# Substitutions in a minibinder designed against an AbiEi antitoxin C-terminal domain-containing protein

The starting design was a helical minibinder of 67 residues, modelled against the AbiEi antitoxin C-terminal domain-containing protein of an Actinomycetes bacterium.

Target sequence: MLAFSVLQTRFSVTEVCAMRVDGESWPVGSADVVIDMPIDTHARIAVIASELPDGLVVMGVAAAWVWGCMPAIPDKRDVARADGLRLGTTLPQHFRIRDVFWTDGDIVTTNAGAVTSIPRTMLDIARYETRLSEKEILRVLCDLNQLLPCSREDALQRLHATAHLPYKSRALERLAKSQDPAA

Starting binder sequence: MDVIEKYLDRFIPESQRIILRLYEEEGLKGVIAFLEDFLADLEKDPDNEDNAKFRDDLRQFIAELKQ

Structure prediction before any mutation:
């Protein structure tokens, strides 16, 4: 089943973008539910989150894998605390804790764990990713935008709204190039 | 330390937290590396006059840390 596919056509692209940009979780019992997730997303969150204590959010290229935009689970996986504070907890060596400032809608929460929204995932990869080749980065950004077509524009708007953000020029360059990465 | 305190308010809160964490974990070496990467990224857009003062502040900050 295609969560962002034709089967989800009761909302316009504009309405879907507005829903996704807000990124708000809806309570369902004791957990939030995200509307219109890709079919594999919940299972992929569970794979990574099974190794993590509560309160961590999968981000970066690990989040791109959760969204189905990486060919394999990455060897090094970025996470951050949902509360935005630094974590003193020891994690397995293949995890790395990142400094973050969250904006409303950046975190997608499920019963299995949490991952950054598609626009936030794009922003984080565009700013921070250095282990993939530039060609791979541009392809991942393009694939993420195809899942939620407003995401590149949302990420661009957030970059422009923040003066003197670290790696802002890199991110703007990558996002612009991802529109037409080789064709 | 005094040089970091002098320049810290030139940065957004995210960057202030990063600078202070790097100082704690890596000392001046970590702070300098971050600032040099930041400056290098700003210099990808050298004609952007909105960044001109901030680039100068970064250059001065780095220079003072290396003293």
């Amino acid at each position: 089943m295609l969560a962002f596919s034709v089967l989800q056509t009761r909302f316009s692209v504009t309405e879907v973008c507005a829903m996704r940009v807000d990124g708000e979780s809806w309570p369902v019992g004791s957990a939030d539910v995200v509307i219109d997730m890709p079919i594999d997303t919940h299972a992929r969150i569970a794979v990574i989150a099974s190794e993590l204590p509560d309160g961590l959010v999968v981000m970066g290229v690990a989040a791109a894998w959760v969204w189905g935009c990486m060919p394999a689970i990455p060897d090094k996986r970025d996470v951050a605390r949902a509360d935005g504070l630094r974590l003193g907890t020891t994690l397995p060596q293949h995890f790395r804790i990142r400094d973050v400032f969250w904006t409303d809608g950046d975190i997608v929460t499920t019963n299995a764990g949490a991952v950054t929204s598609i626009p936030r995932t794009m922003l984080d990869i565009a700013r921070y990713e250095t282990r993939l080749s530039e060609k791979e980065i541009l392809r991942v950004l393009c694939d993420l935008n195809q899942l939620l077509p407003c995401s590149r524009e949302d990420a661009l708007q957030r970059l422009h709204a923040t003066a003197h953000l670290p790696y802002k020029s890199r991110a703007l360059e990558r996002l612009a190039k991802s529109q037409d990465p080789a064709a | 330390m005094d040089v970091i305190e002098k320049y810290l308010d030139r940065f957004i809160p995210e960057s202030q937290r990063i600078i202070l964490r790097l100082y704690e974990e890596e000392g001046l070496k970590g702070v300098i590396a971050f600032l040099e990467d930041f400056l290098a990224d700003l210099e990808k857009d050298p004609d952007n006059e909105d960044n001109a003062k901030f680039r100068d502040d970064l250059r001065q900050f780095i220079a003072e840390l290396k003293q």

Binder helix 2 lay against target Arg86, Asp99 and Phe101 and reached Arg127 and Tyr128. Helix 3 followed the target's loop from His164 to Tyr167 into the helix beginning at Lys168, while helix 4 touched His164.

All structures and effects were computed, not measured experimentally. Each variant was compared with the baseline, the best design up to that point. All substitutions were in the binder.

## p.Ile12Thr

The p.Ile12Thr substitution was predicted to be harmful. Ile12, in the loop before helix 2, had packed against target Leu165, whereas threonine only grazed Ala163 and His164. Binder Glu14 also lost its packing on target Phe101. The smaller, more polar side chain probably covered the leucine poorly.

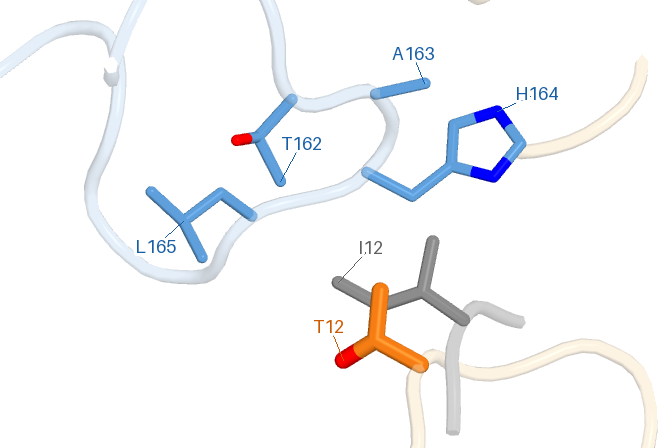
The p.Ile12Thr site beside target Ala163, His164 and Leu165, with the old side chain in gray, the new one in orange and target residues in blue. In every panel, a dashed line is a polar contact in that particular model; a bond that most other predictions lack is treated as absent in the text.

## p.Glu14Val

Replacing Glu14 with valine was predicted to be very harmful. From helix 2, the glutamate had formed a salt bridge with target Arg127, hydrogen-bonded to Tyr128 and packed on Phe101. Valine could supply neither polar interaction, which may explain why this variant could not be placed reliably on the target.

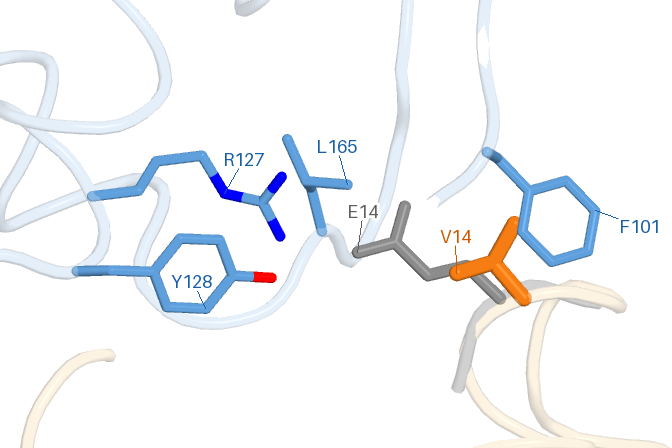
The p.Glu14Val variant laid onto the baseline pose, with target Phe101, Arg127 and Tyr128.

## p.Ser15Ala, p.Phe38His and p.Lys53Ser

Together, these substitutions were predicted to be strongly harmful. Phe38 in helix 3 had packed against target His164, Leu165 and Pro166. Histidine kept Pro166 and hydrogen-bonded to the His164 backbone but lost Leu165, and binder Ile18 stopped packing on target Asp99. Position 15 remained marginal and position 53 had no steady contact. Reduced hydrophobic cover was a plausible, though not isolated, cause.

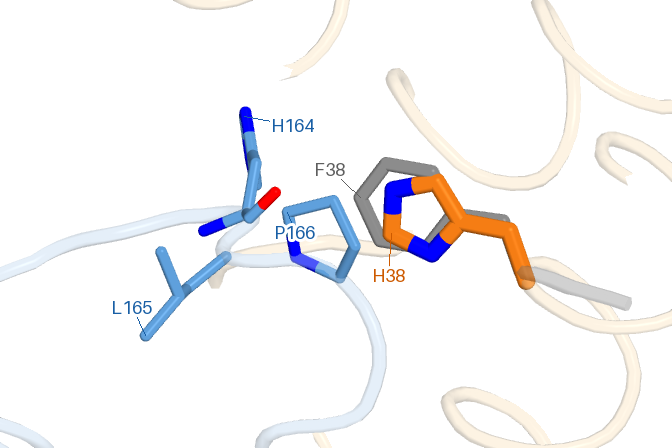
The p.Phe38His site with target His164, Leu165 and Pro166.

## p.Pro13Trp, p.Arg17Gln and p.Asp41Thr

A large harmful effect was predicted for this variant, which had no dependable pose. Pro13 and Arg17 had packed on target Phe101, with Arg17 also bonding to the Gly84 backbone. Asp41 in helix 3 had hydrogen-bonded to the backbone of target Lys168, Ser169 and Arg170. A carboxylate suits the exposed amides at a helix start, and threonine probably could not replace it, but any of the substitutions may have contributed.

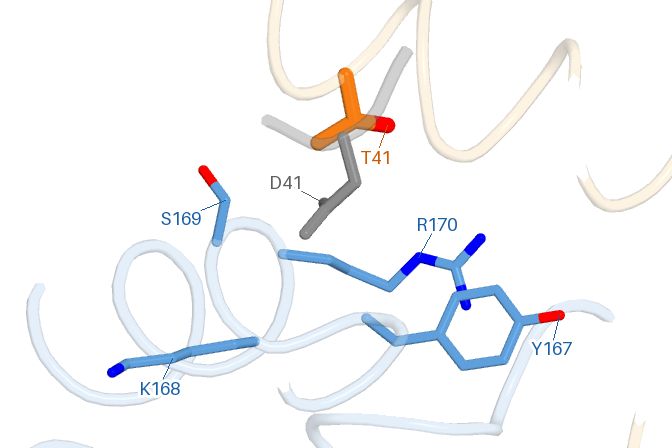
The p.Asp41Thr site with target Tyr167, Lys168, Ser169 and Arg170.

## p.Arg21Pro, p.Glu24Asp and p.Asn51Leu

This combination was predicted to be highly harmful, and its placement was uncertain. Arg21 had formed a salt bridge with target Asp99 and packed against the like-charged Arg86. Proline removed that charge and may have distorted helix 2. Glu24 had lacked steady contacts and Asn51 had only brushed target His164, although neither substitution could be ruled out.

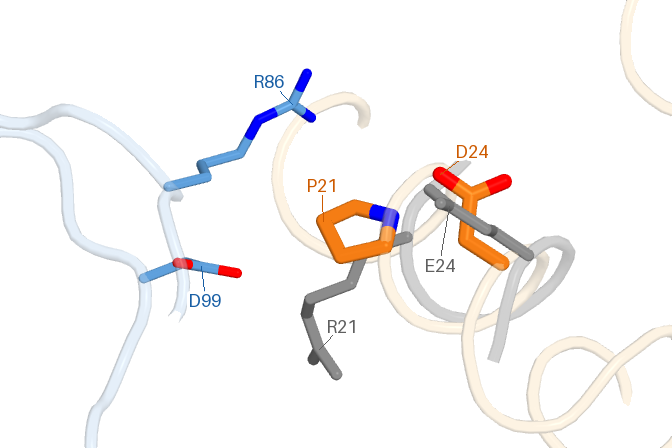
The p.Arg21Pro and p.Glu24Asp sites with target Arg86 and Asp99.

## p.Glu24Leu

On its own, p.Glu24Leu was predicted to be harmful. Neither side chain at this helix 2 position touched the target consistently, so direct contacts did not explain the result. Neighbouring Glu25 lost its salt bridge with target Arg86, but whether that mattered was unclear.

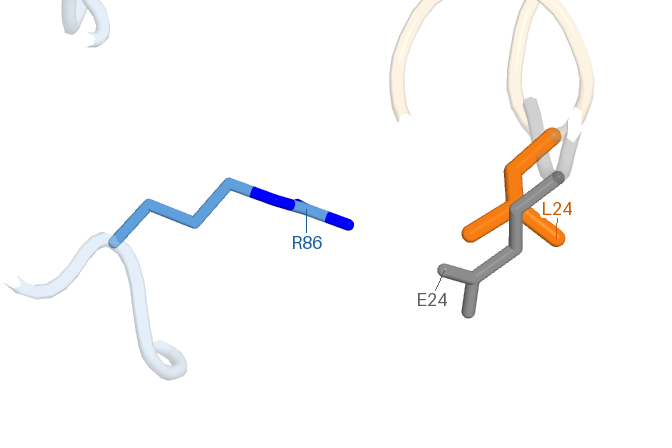
The p.Glu24Leu site with target Arg86.

## p.Phe34Met

Methionine in place of Phe34 was predicted to be markedly harmful. The phenylalanine in helix 3 had packed on target Pro166, which methionine scarcely reached. Aromatic rings stack well against proline, and a flexible chain apparently made a poor replacement despite being hydrophobic.

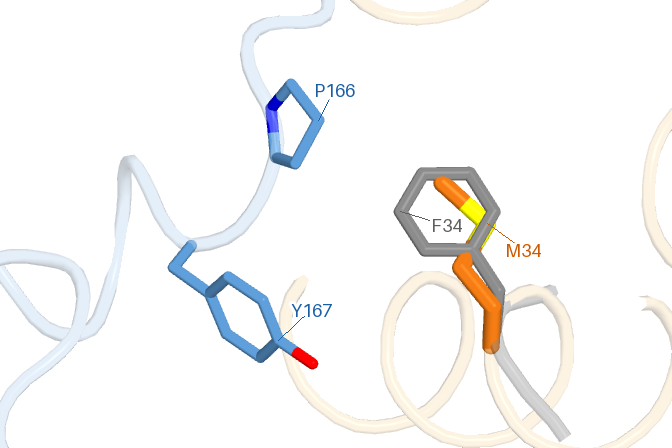
The p.Phe34Met site with target Pro166 and Tyr167.

## p.Arg17Lys, p.Glu24Met and p.Glu25Val

These helix 2 substitutions were jointly predicted to be very harmful. Lys17 hydrogen-bonded to the backbone of target Gly84 and Val100 but lacked arginine's packing on Phe101. Val25 lost the salt bridge to target Arg86, and position 24 still had no steady partner. Binder Pro13, Ile18 and Lys44 also lost packing, suggesting a general loosening that could not be assigned to one substitution.

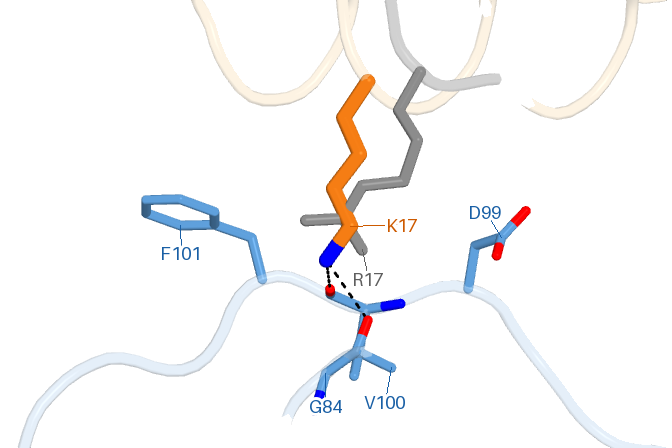
The p.Arg17Lys site with target Gly84, Val100 and Phe101.

## p.Glu14Tyr, p.Phe34Val and p.Phe38Gln

The prediction for this variant was severely harmful, with no trustworthy arrangement of the complex. It removed the charge that had paired with target Arg127 and both rings that had packed on Pro166. Substitutions at positions 14 and 34 had already been costly alone, so several losses may have combined.

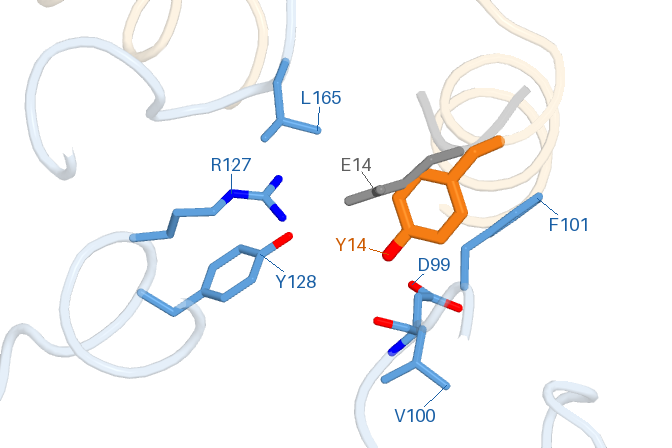
The p.Glu14Tyr substitution, with the variant laid onto the baseline pose near target Phe101, Arg127 and Tyr128.

## p.Glu14Asp, p.Phe38Leu and p.Leu42Ile

Though chemically conservative, this set was predicted to be strongly harmful and gave no reliable pose. The shorter aspartate may have failed to reach target Arg127 and Tyr128, and leucine may have covered His164 to Pro166 less fully than phenylalanine. Leu42 had only skimmed target Ser169. The individual effects were not separated.

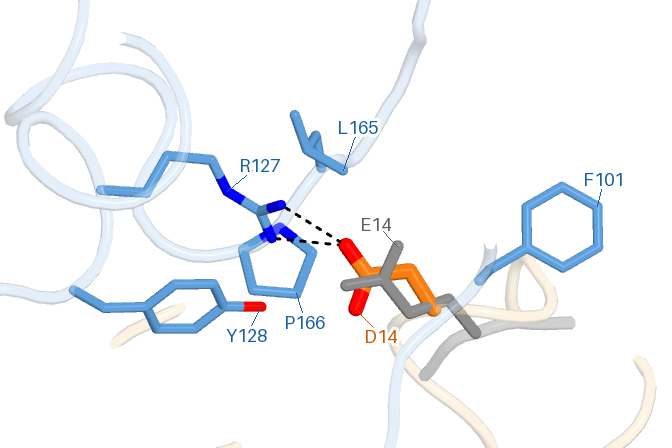
The p.Glu14Asp site with target Phe101, Arg127 and Tyr128.

## p.Ser15Met

The p.Ser15Met substitution was predicted to be highly harmful, leaving the binder's position unresolved. Ser15 in helix 2 had lightly touched target His164 and Pro166. There was probably too little room beside this loop for a long side chain.

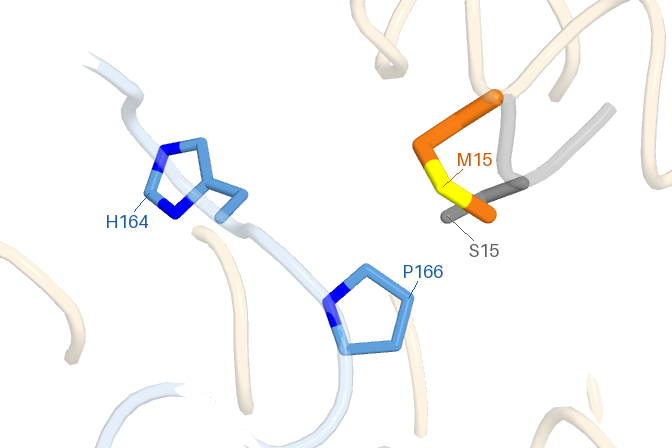
The p.Ser15Met site with target His164 and Pro166.

## p.Ser15Ala, p.Tyr23Ala and p.Leu42Glu

This combination was predicted to be helpful and became the baseline. Ala15 packed on target Pro166, consistent with a small nonpolar group suiting a tight space. Glu42 in helix 3 hydrogen-bonded to target His164, while position 23 had no steady contact before or after.

Binder Asp45 and Asp50 gained hydrogen bonds to target Ser169 and His164, respectively, and binder Lys44 no longer lay near the like charge of target Arg170. No single substitution could be credited, and p.Ser15Ala had also appeared in a harmful combination.

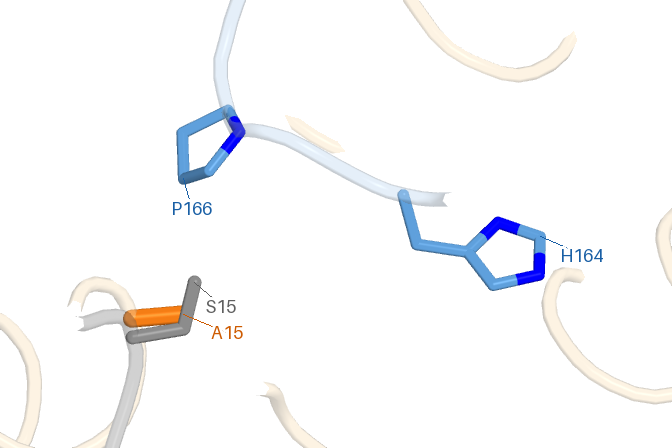
The p.Ser15Ala site with target His164 and Pro166.

## p.Glu25Asp

Shortening Glu25 to aspartate was predicted to be harmless, with no appreciable gain, and was not retained. The salt bridge with target Arg86 gave way to a marginal contact. That bridge therefore seemed dispensable, at least while the negative charge remained, and its loss was a doubtful explanation for the p.Glu24Leu result.

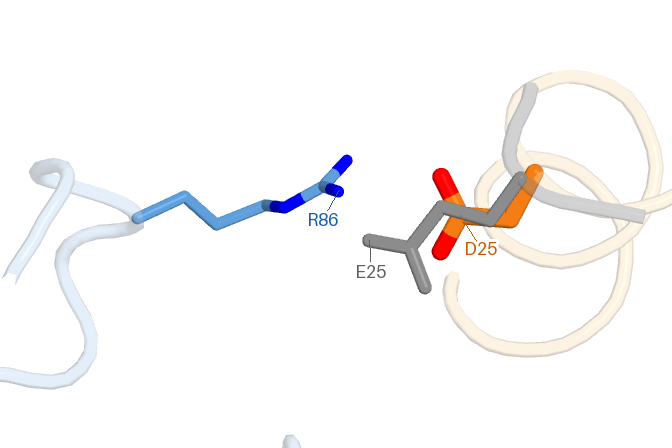
The p.Glu25Asp site with target Arg86.

## p.Asp45Gly

A helpful effect was predicted for p.Asp45Gly, which was carried into the baseline. Asp45, in the loop after helix 3, had hydrogen-bonded to target Ser169, whereas glycine made only glancing contact. The contacts did not account for the gain, although glycine may have eased the turn out of the helix.

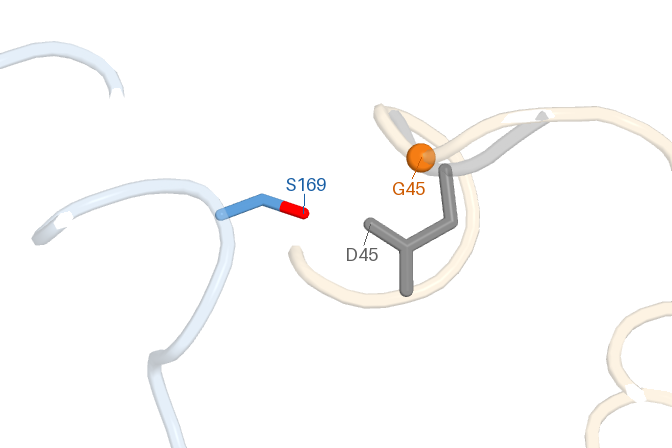
The p.Asp45Gly site with target Ser169.

## p.Pro13Glu

The p.Pro13Glu substitution was predicted to be harmless but essentially neutral, so the baseline kept proline. Both residues packed on target Phe101 from the start of helix 2. Glutamate's methylene groups may have supplied enough nonpolar surface to stand in for the ring.

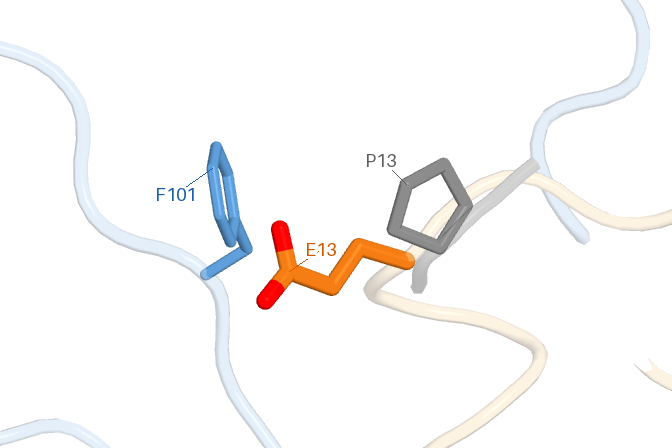
The p.Pro13Glu site with target Phe101.

## p.Glu42Phe

Phenylalanine at position 42 was predicted to be harmful. It packed against target His164 but gave up the hydrogen bond made by Glu42. This single substitution suggested that a polar partner suited the histidine better here than additional hydrophobic bulk.

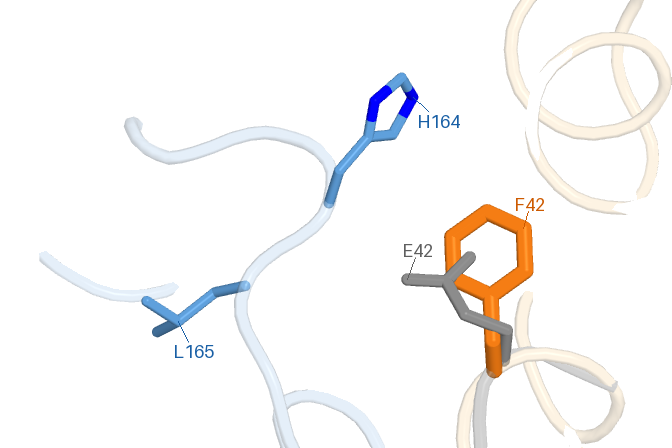
The p.Glu42Phe site with target His164 and Leu165.

## p.Ile18Arg, p.Asp37Gly and p.Phe54Met

Combined, these substitutions were predicted to be very harmful. Ile18 in helix 2 had only grazed target Asp99, Tyr128 and Pro166. Arginine packed on Tyr128 but approached the like-charged target Arg98, and binder Glu14 lost its hydrogen bond to Tyr128. Gly37 lost most of aspartate's contact with target Tyr167, while Met54 preserved packing on His164. Charge repulsion and glycine within helix 3 were both possible causes.

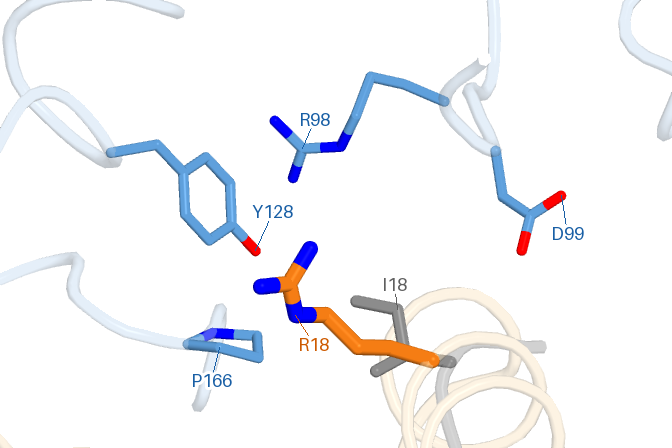
The p.Ile18Arg site with target Arg98, Asp99, Tyr128 and Pro166.

## p.Phe38Ile, p.Lys44Glu and p.Phe54Leu

This variant was predicted to be severely harmful and could not be positioned with confidence. Phe38 had covered target His164 to Pro166, Phe54 had packed on His164, and Lys44 had rested against Ser169. Replacing both rings probably weakened packing around the loop, though the charge reversal may also have mattered.

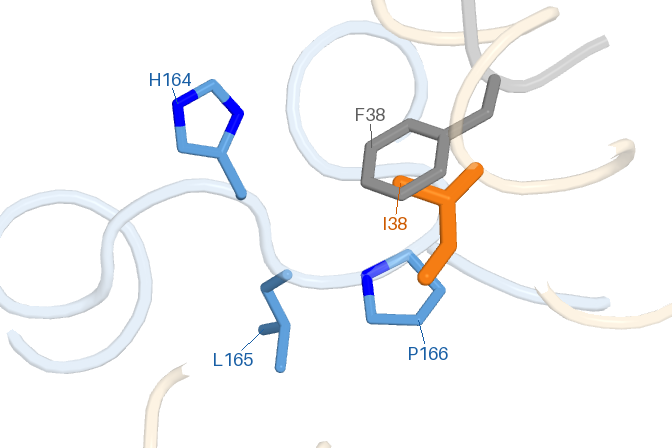
The p.Phe38Ile site with target His164, Leu165 and Pro166.

## The best design and the target's preferences

The best design carried p.Ser15Ala, p.Tyr23Ala, p.Leu42Glu and p.Asp45Gly. It was predicted to be much better than the starting design, with a confidently modelled interface.

Final binder sequence: MDVIEKYLDRFIPEAQRIILRLAEEEGLKGVIAFLEDFLADEEKGPDNEDNAKFRDDLRQFIAELKQ

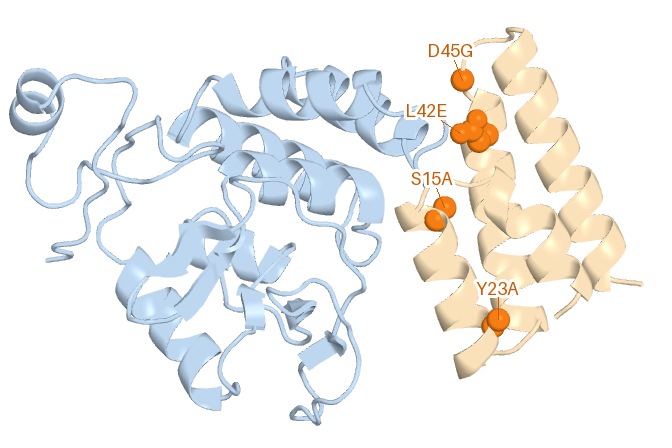
The whole final complex, with the target in pale blue, the binder in pale orange and side chains that differ from the start as orange spheres.

The predictions favored close nonpolar packing around target Leu165 and Pro166, supplied by isoleucine at binder position 12, a small residue at 15 and phenylalanine at 34 and 38. Phe38 was only ever replaced alongside other substitutions, but all those variants were very harmful.

Among polar contacts, the predictions favored Glu14 against target Arg127 and Tyr128, and a hydrogen-bonding Glu42 against His164. The best design also kept Arg17 at the target's Gly84 and Val100 backbone, Arg21 opposite Asp99, and Asp41 at the helix beginning with Lys168, although none was tested alone. Glycine was preferred at 45, while 13 tolerated glutamate and 25 aspartate.

The predictions argued against bulk at 15, threonine at 12, loss of the ring at 34, and the hydrophobic replacements tried for Glu14, Glu24 and Glu42. On weaker evidence from combined substitutions, they also disfavored positive charge near target Arg98 and proline or glycine in the middle of the contacting helices.